The starting design was a 125-residue nanobody directed at a putative porin from Marinobacter, of which the sequence here may be a single domain.

Target: MTEFLDQQQEEREARQAANAKAEQKAEKQAEQCKKLRARLKFLASVSTFYNINAQGERVYVNEAENAQIREDFREKVRKTCGNP

Starting design: DVQLVESGGGSVQAGGSLRLSCAASGKTFKYYAMGWFRQAPGKEREGVAAGTSRAGTTYYADSVKGRFTVSLDNAENTVYLQMNSLKPEDTALYYCAASVVYSRDYLEPESMDYWGQGTQVTVSS

All structures, gains and losses described here were computed, not measured. Numbering is sequential along each chain, without an antibody scheme.

The binder sat across the target's helices and a short strand. In CDR3, Val100 and Val101 covered target Phe49, Tyr102 made a backbone hydrogen bond with target Tyr50, Asp113 paired with target Arg39, and Tyr114 lay against target Phe73 and Lys76. CDR1 rested on the target helix bearing Glu65 and Ile69, and CDR2 met the strand at target Asn51 and Asn53.

## Candidate 1

With phenylalanine in place of Tyr32 and isoleucine in place of Arg54, the nanobody was predicted to be an inferior binder. Tyr32 had touched target Ile69, and Arg54 had formed a salt bridge with target Glu65, which isoleucine cannot do. That loss may have mattered, although the variant's pose was uncertain.

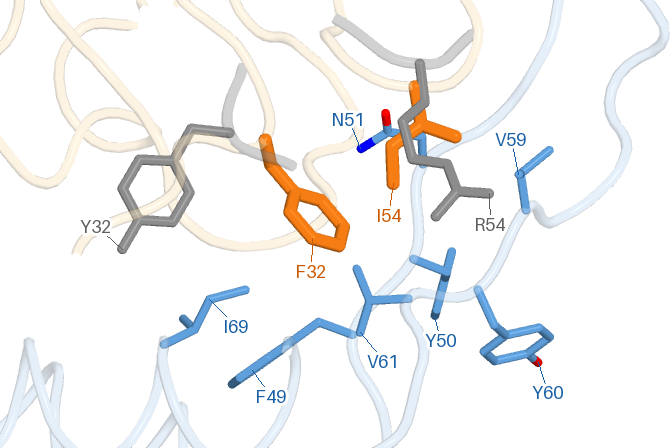
Ile54 and Phe32 near target Phe49, Val61 and Ile69, with old side chains gray, new ones orange and target residues blue. Each close-up shows one of several predicted models, with close polar atoms joined by dashes; the discussion ignores those that don't recur across predictions.

## Candidate 2

One would expect the variant with glutamine in place of Tyr31, tyrosine for Glu110, glutamate for Asp113 and arginine for Tyr114 to bind far more weakly than the baseline. It could not be placed reliably. Losing the rings that had met target Val61 and Glu65 (binder Tyr31) and target Phe73 (binder Tyr114) was a plausible cause.

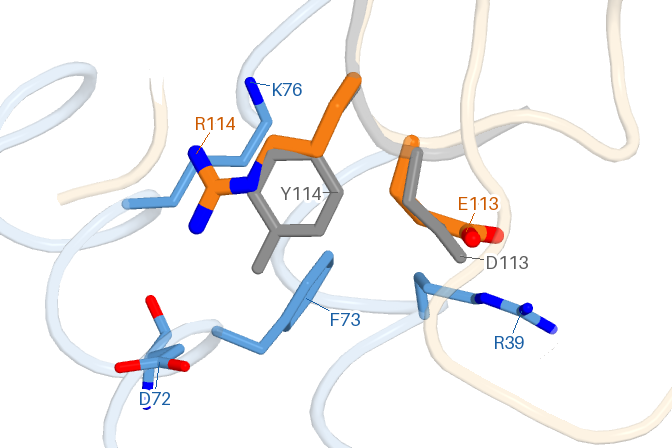
Glu113 and Arg114, laid onto the earlier pose, near target Arg39, Phe73 and Lys76.

## Candidate 3

The computed binding call for arginine in place of Lys30, proline for Tyr32, aspartate for Arg104 and serine for Glu108 was a large gain. The pose shifted, and binder Phe29 came to rest on target Val61, Glu65 and Ile69, while binder Thr28 and Tyr31 gave up packing in that area. Arg30 made a backbone hydrogen bond to target Asn51, which the lysine had only grazed.

Pro32 merely brushed target Tyr50 and Asn51, and positions 104 and 108 had no lasting contact before or after. Proline restricts the backbone and may have reshaped CDR1 to bury Phe29, but its effect was not isolated. All four substitutions entered the baseline.

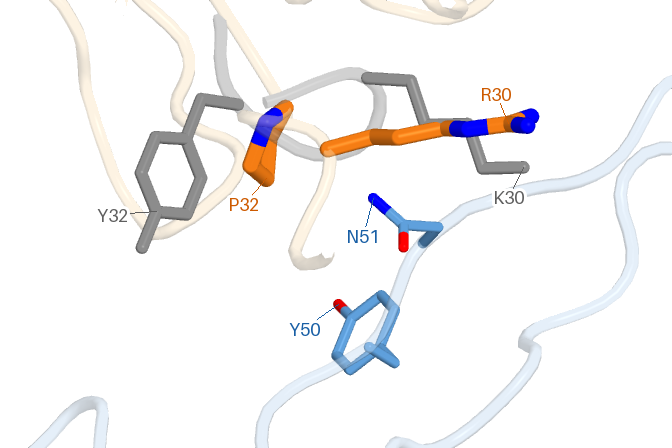
Pro32 and Arg30 beside target Tyr50 and Asn51, with the old binder laid onto the new pose.

## Candidate 4

The sequence containing phenylalanine in place of Val100 and tryptophan in place of Tyr102 was predicted to bind far more loosely. Val100 had nestled among target Leu43, Phe49 and Ile69, and Tyr102 had lain along target Tyr50 to Ile52. No clear pose emerged, but the larger side chains may have crowded these sites.

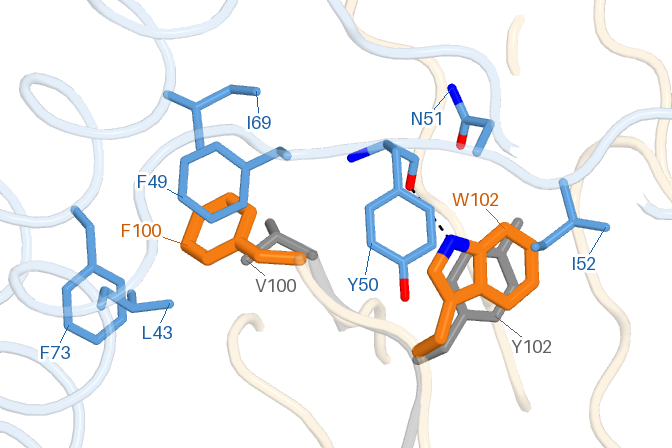
Trp102 and Phe100 near target Leu43, Phe49, Tyr50 and Ile52.

## Candidate 5

The variant with glutamine in place of Tyr102, serine for Glu110, leucine for Asp113 and phenylalanine for Tyr114 was expected to bind far less tightly than the baseline. Its placement was unresolved. Glu110 and Asp113 had formed salt bridges with target Lys35 and Arg39, so removing both charges probably contributed.

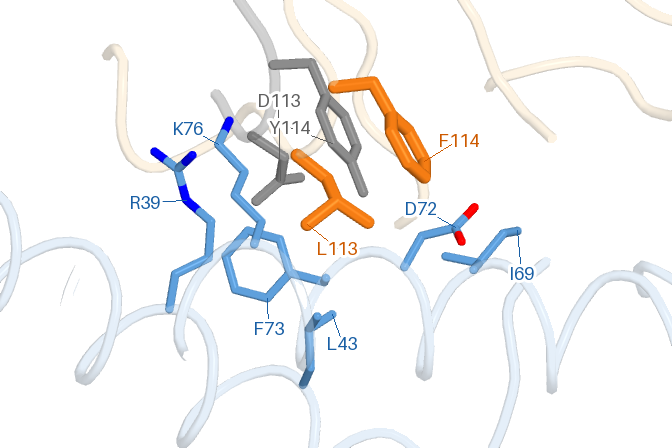
Leu113 and Phe114 near target Arg39, Phe73 and Lys76.

## Candidate 6

With histidine in place of Phe29, tryptophan for Tyr102 and tyrosine for both Glu110 and Ser111, the modelled binder proved far inferior and had no dependable pose. Histidine likely suited target Val61 and Ile69 less well than the more hydrophobic phenylalanine, and tyrosine could not keep the salt bridge to target Lys35.

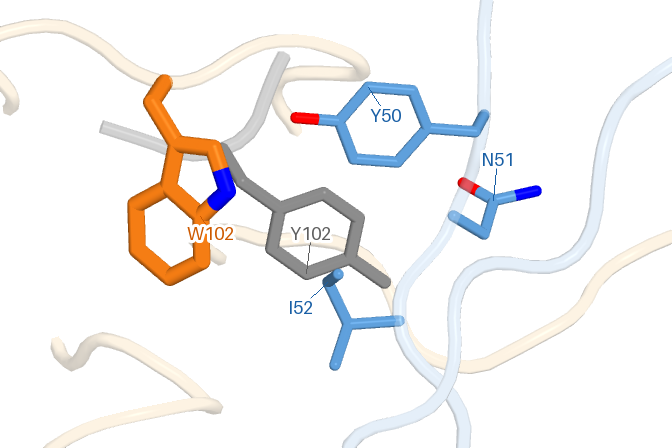
Trp102 beside target Tyr50, Asn51 and Ile52.

## Candidate 7

One would expect tryptophan in place of Ser99, tyrosine for Val101, phenylalanine for Tyr102 and methionine for Asp113 to weaken binding greatly. The new contacts were uncertain. Extra bulk where Val101 had met target Phe49, and loss of the acid facing target Arg39, were both possible causes.

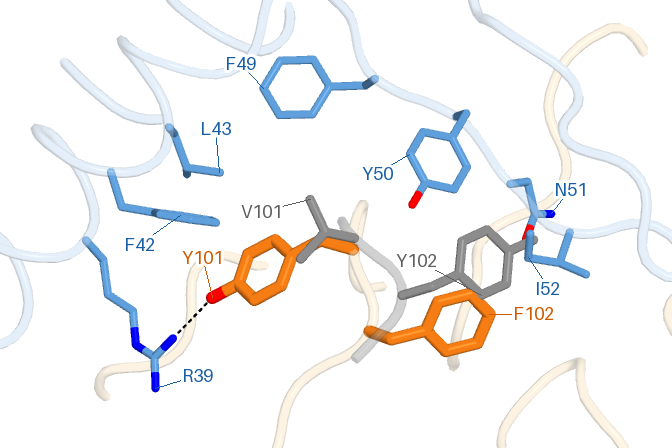
Phe102 and Tyr101 near target Phe42, Phe49 and Ile52.

## Candidate 8

The predicted call for leucine in place of Arg54 and histidine in place of Tyr114 was a large loss. Arg54 had leaned on target Ile52, while Tyr114 had covered target Phe73 and Lys76 and hydrogen-bonded to the former's backbone. The smaller histidine may have fallen short, though no reliable pose showed this.

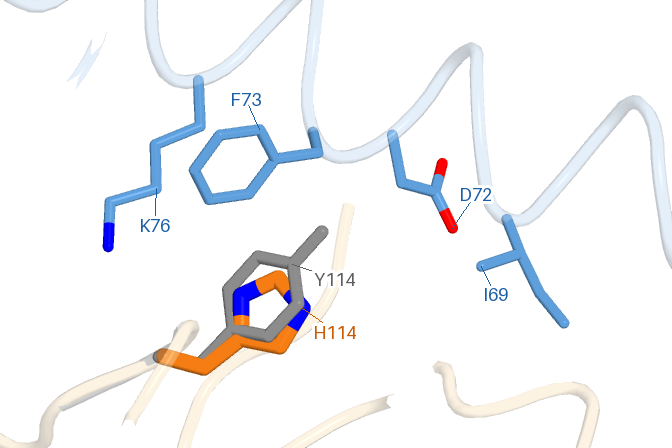
His114, laid onto the earlier pose, near target Phe73 and Lys76.

## Candidate 9

The sequence containing arginine in place of Ser53, lysine for Arg54, tyrosine for Glu110 and leucine for Tyr114 bound far more loosely in the prediction. Contacts at binder positions 53 and 54 changed little. Tyr110 still touched target Lys35 but without a salt bridge, and Leu114 lost target Phe73 and only skimmed Lys76. The CDR3 changes therefore seemed the likelier cause.

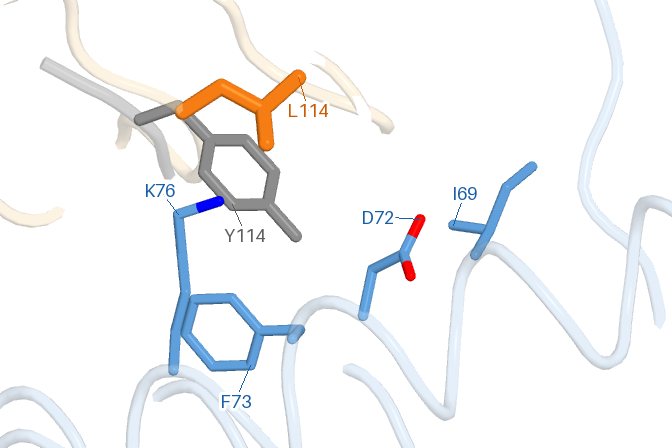
Leu114 near target Asp72, Phe73 and Lys76.

## Candidate 10

The variant with tyrosine in place of Glu110 and serine in place of Asp113 was expected to bind far less tightly than the baseline. Although its pose was unsettled, only these acids had changed, suggesting that negative charge opposite target Lys35, Arg39 or both was important.

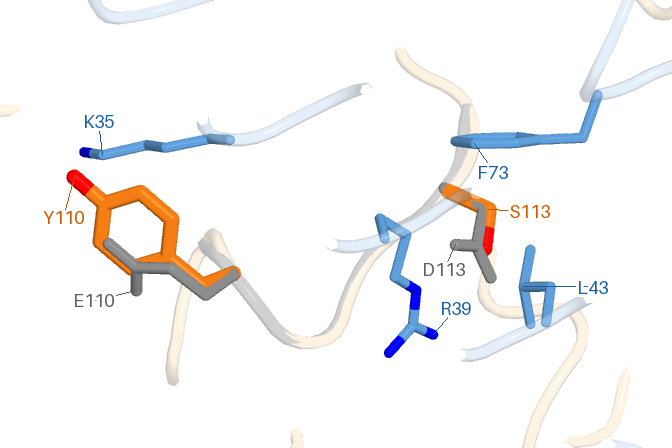
Tyr110 and Ser113, laid onto the earlier pose, near target Lys35 and Arg39.

## Candidate 11

With threonine in place of Arg30 and arginine in place of Pro32, the binder was predicted to be far inferior and could not be positioned with confidence. The old contacts, chiefly Arg30's backbone hydrogen bond to target Asn51, hardly explained so large a drop. A change in CDR1's shape might.

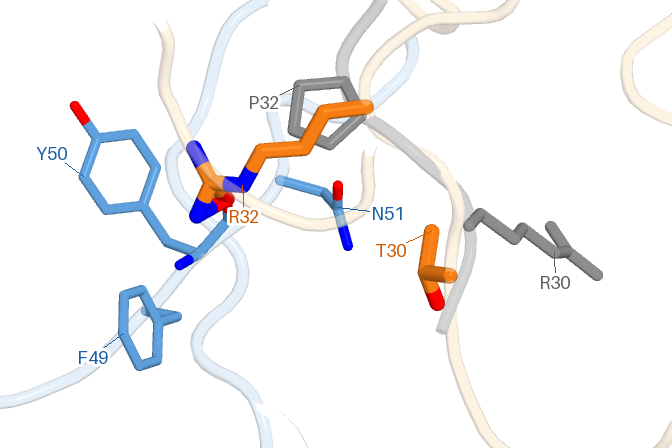
Arg32 and Thr30 near target Phe49, Tyr50 and Asn51.

## Candidate 12

One would expect the variant with glutamate in place of Thr57 and aspartate in place of Glu110 to bind more tightly than the baseline. Position 57 made no persistent contact either way, and the shorter Asp110 kept the salt bridge to target Lys35.

Elsewhere, binder Ser53 gained a hydrogen bond to the backbone of target Ile52, framework Asn74 gained one to target Asn51, and binder Phe29 traded packing on target Glu65 for Tyr50. A closer fit along the strand may explain the gain. Both substitutions were carried forward.

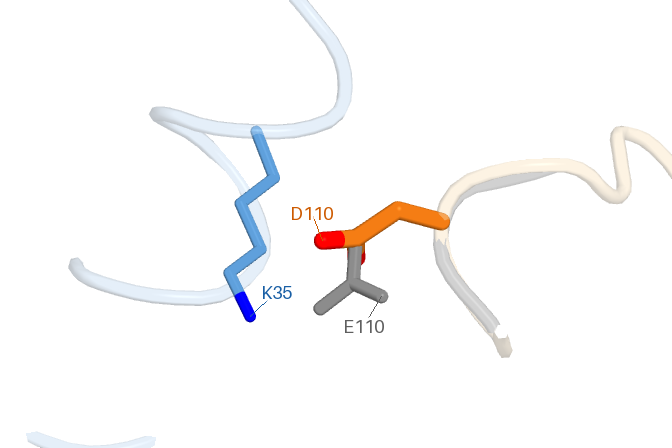
Asp110 beside target Lys35.

## Candidate 13

The computed call for glutamate in place of Phe29, isoleucine for Arg54, asparagine for Asp110 and methionine for Asp113 was a large loss. No trustworthy pose resulted. Putting a charge against target Phe49, Val61 and Ile69 while removing the partners of target Lys35 and Arg39 was probably costly.

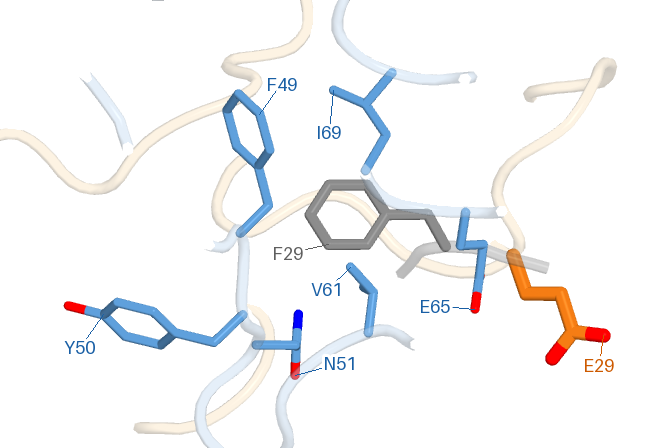
Glu29, laid onto the earlier pose, near target Phe49, Val61 and Ile69.

## Candidate 14

The sequence containing arginine in place of Tyr102 and glutamine in place of Asp110 was predicted to bind more loosely. Arg102 still touched target Ile52 but lost the hydrogen bond to its backbone and the packing on target Tyr50 and Asn51. Neutral Gln110 scarcely reached target Lys35. Either loss could have been responsible.

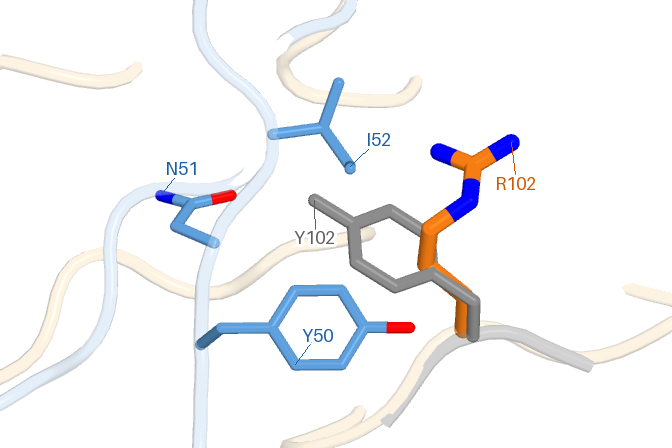
Arg102 beside target Tyr50, Asn51 and Ile52.

## Candidate 15

The variant with leucine in place of Phe29, methionine for Val100, arginine for Tyr102 and threonine for Ser111 was expected to bind far less tightly. Leu29 lost target Tyr50 and Val61, Met100 exchanged target Leu43 for Phe73, and Arg102 only grazed target Tyr50. Thr111's backbone hydrogen bond to target Arg39 apparently could not offset the missing aromatic packing.

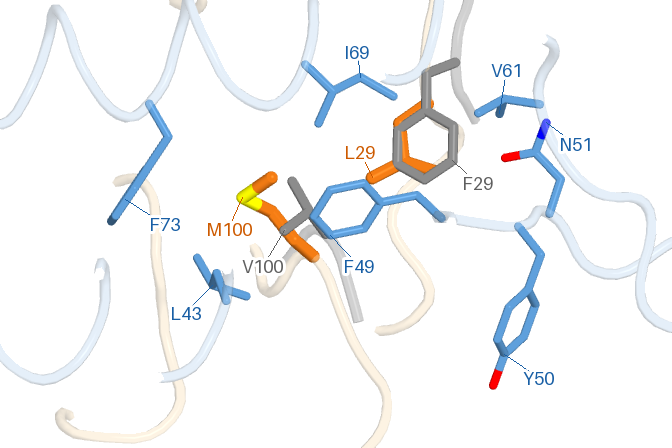
Leu29 and Met100 among target Phe49, Val61, Ile69 and Phe73.

## Candidate 17's predecessor is not special; see below

## Candidate 16

With aspartate in place of Phe29, asparagine for Tyr31, phenylalanine for Ser53 and proline for Val101, the modelled binder proved far inferior, and its placement was doubtful. Aspartate was probably a poor match for Phe29's hydrophobic site, and proline may have distorted CDR3 over target Phe49.

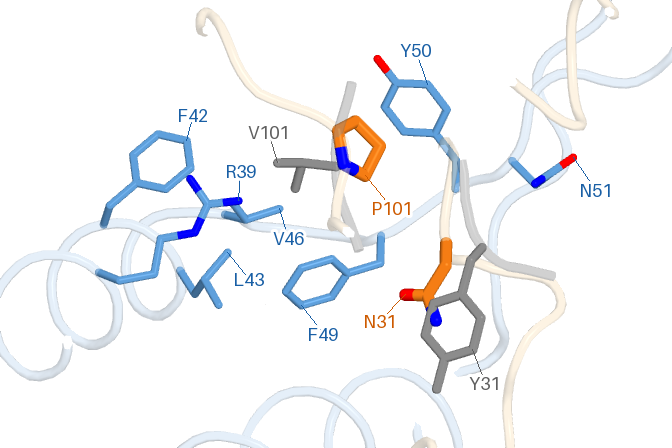
Pro101 and Asn31, laid onto the earlier pose, near target Phe49 and Asn51.

## Candidate 17

One would expect the variant with proline in place of Val100 and aspartate in place of Tyr102 to bind more weakly than the baseline. Pro100 kept target Phe49 but lost Leu43 and Ile69. Asp102 hydrogen-bonded to target Tyr50 and paired with target Arg58, but the pose shifted, breaking the salt bridges from binder Asp1 and Lys27 to target Lys79 and Asp72. The new contacts seemingly did not compensate.

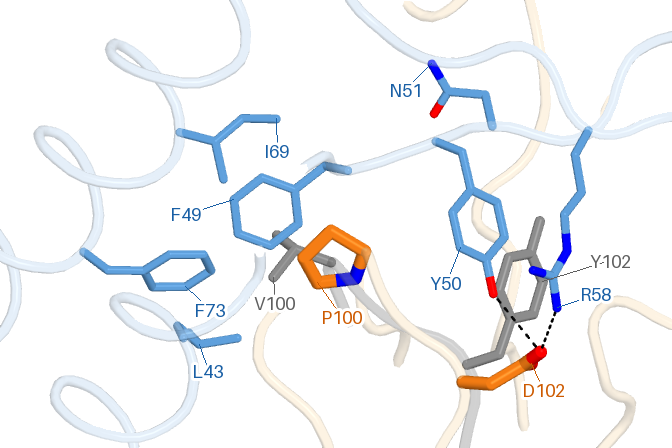
Asp102 and Pro100 near target Phe49, Tyr50 and Arg58.

## The resulting design

Candidate 12 was the best overall and was predicted to bind far better than the start. It carried Arg30, Pro32, Glu57, Asp104, Ser108 and Asp110.

Final design: DVQLVESGGGSVQAGGSLRLSCAASGKTFRYPAMGWFRQAPGKEREGVAAGTSRAGETYYADSVKGRFTVSLDNAENTVYLQMNSLKPEDTALYYCAASVVYSDDYLSPDSMDYWGQGTQVTVSS

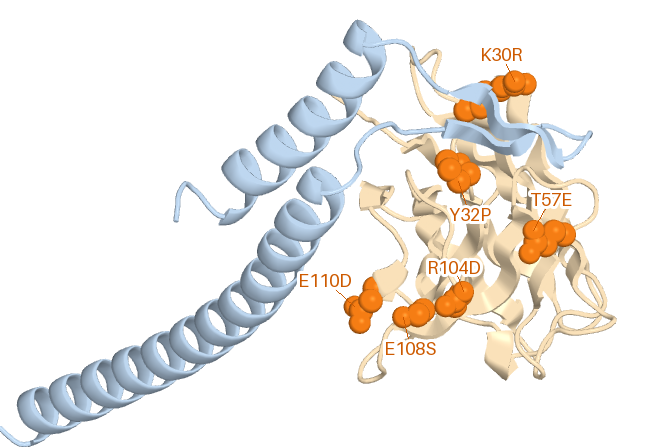
The whole final complex, with the target pale blue, the binder pale orange and side chains that differ from the start as orange spheres.

Substitutions always came in groups, so preferences at single positions are inferences. The predictions favored a hydrophobic center, with the binder's aromatic Phe29 and compact Val100 and Val101 covering the patch formed by target Leu43, Phe49, Val61 and Ile69. They favored tyrosine at binder positions 102 and 114, each combining packing with a hydrogen bond to the target's backbone. They also favored acids at binder 110 and 113, facing target Lys35 and Arg39, and a CDR1 containing Arg30 and Pro32.

The predictions disfavored designs that neutralized those acids, replaced either tyrosine, put a polar or charged residue at binder position 29, or introduced bulk or proline at 100 and 101.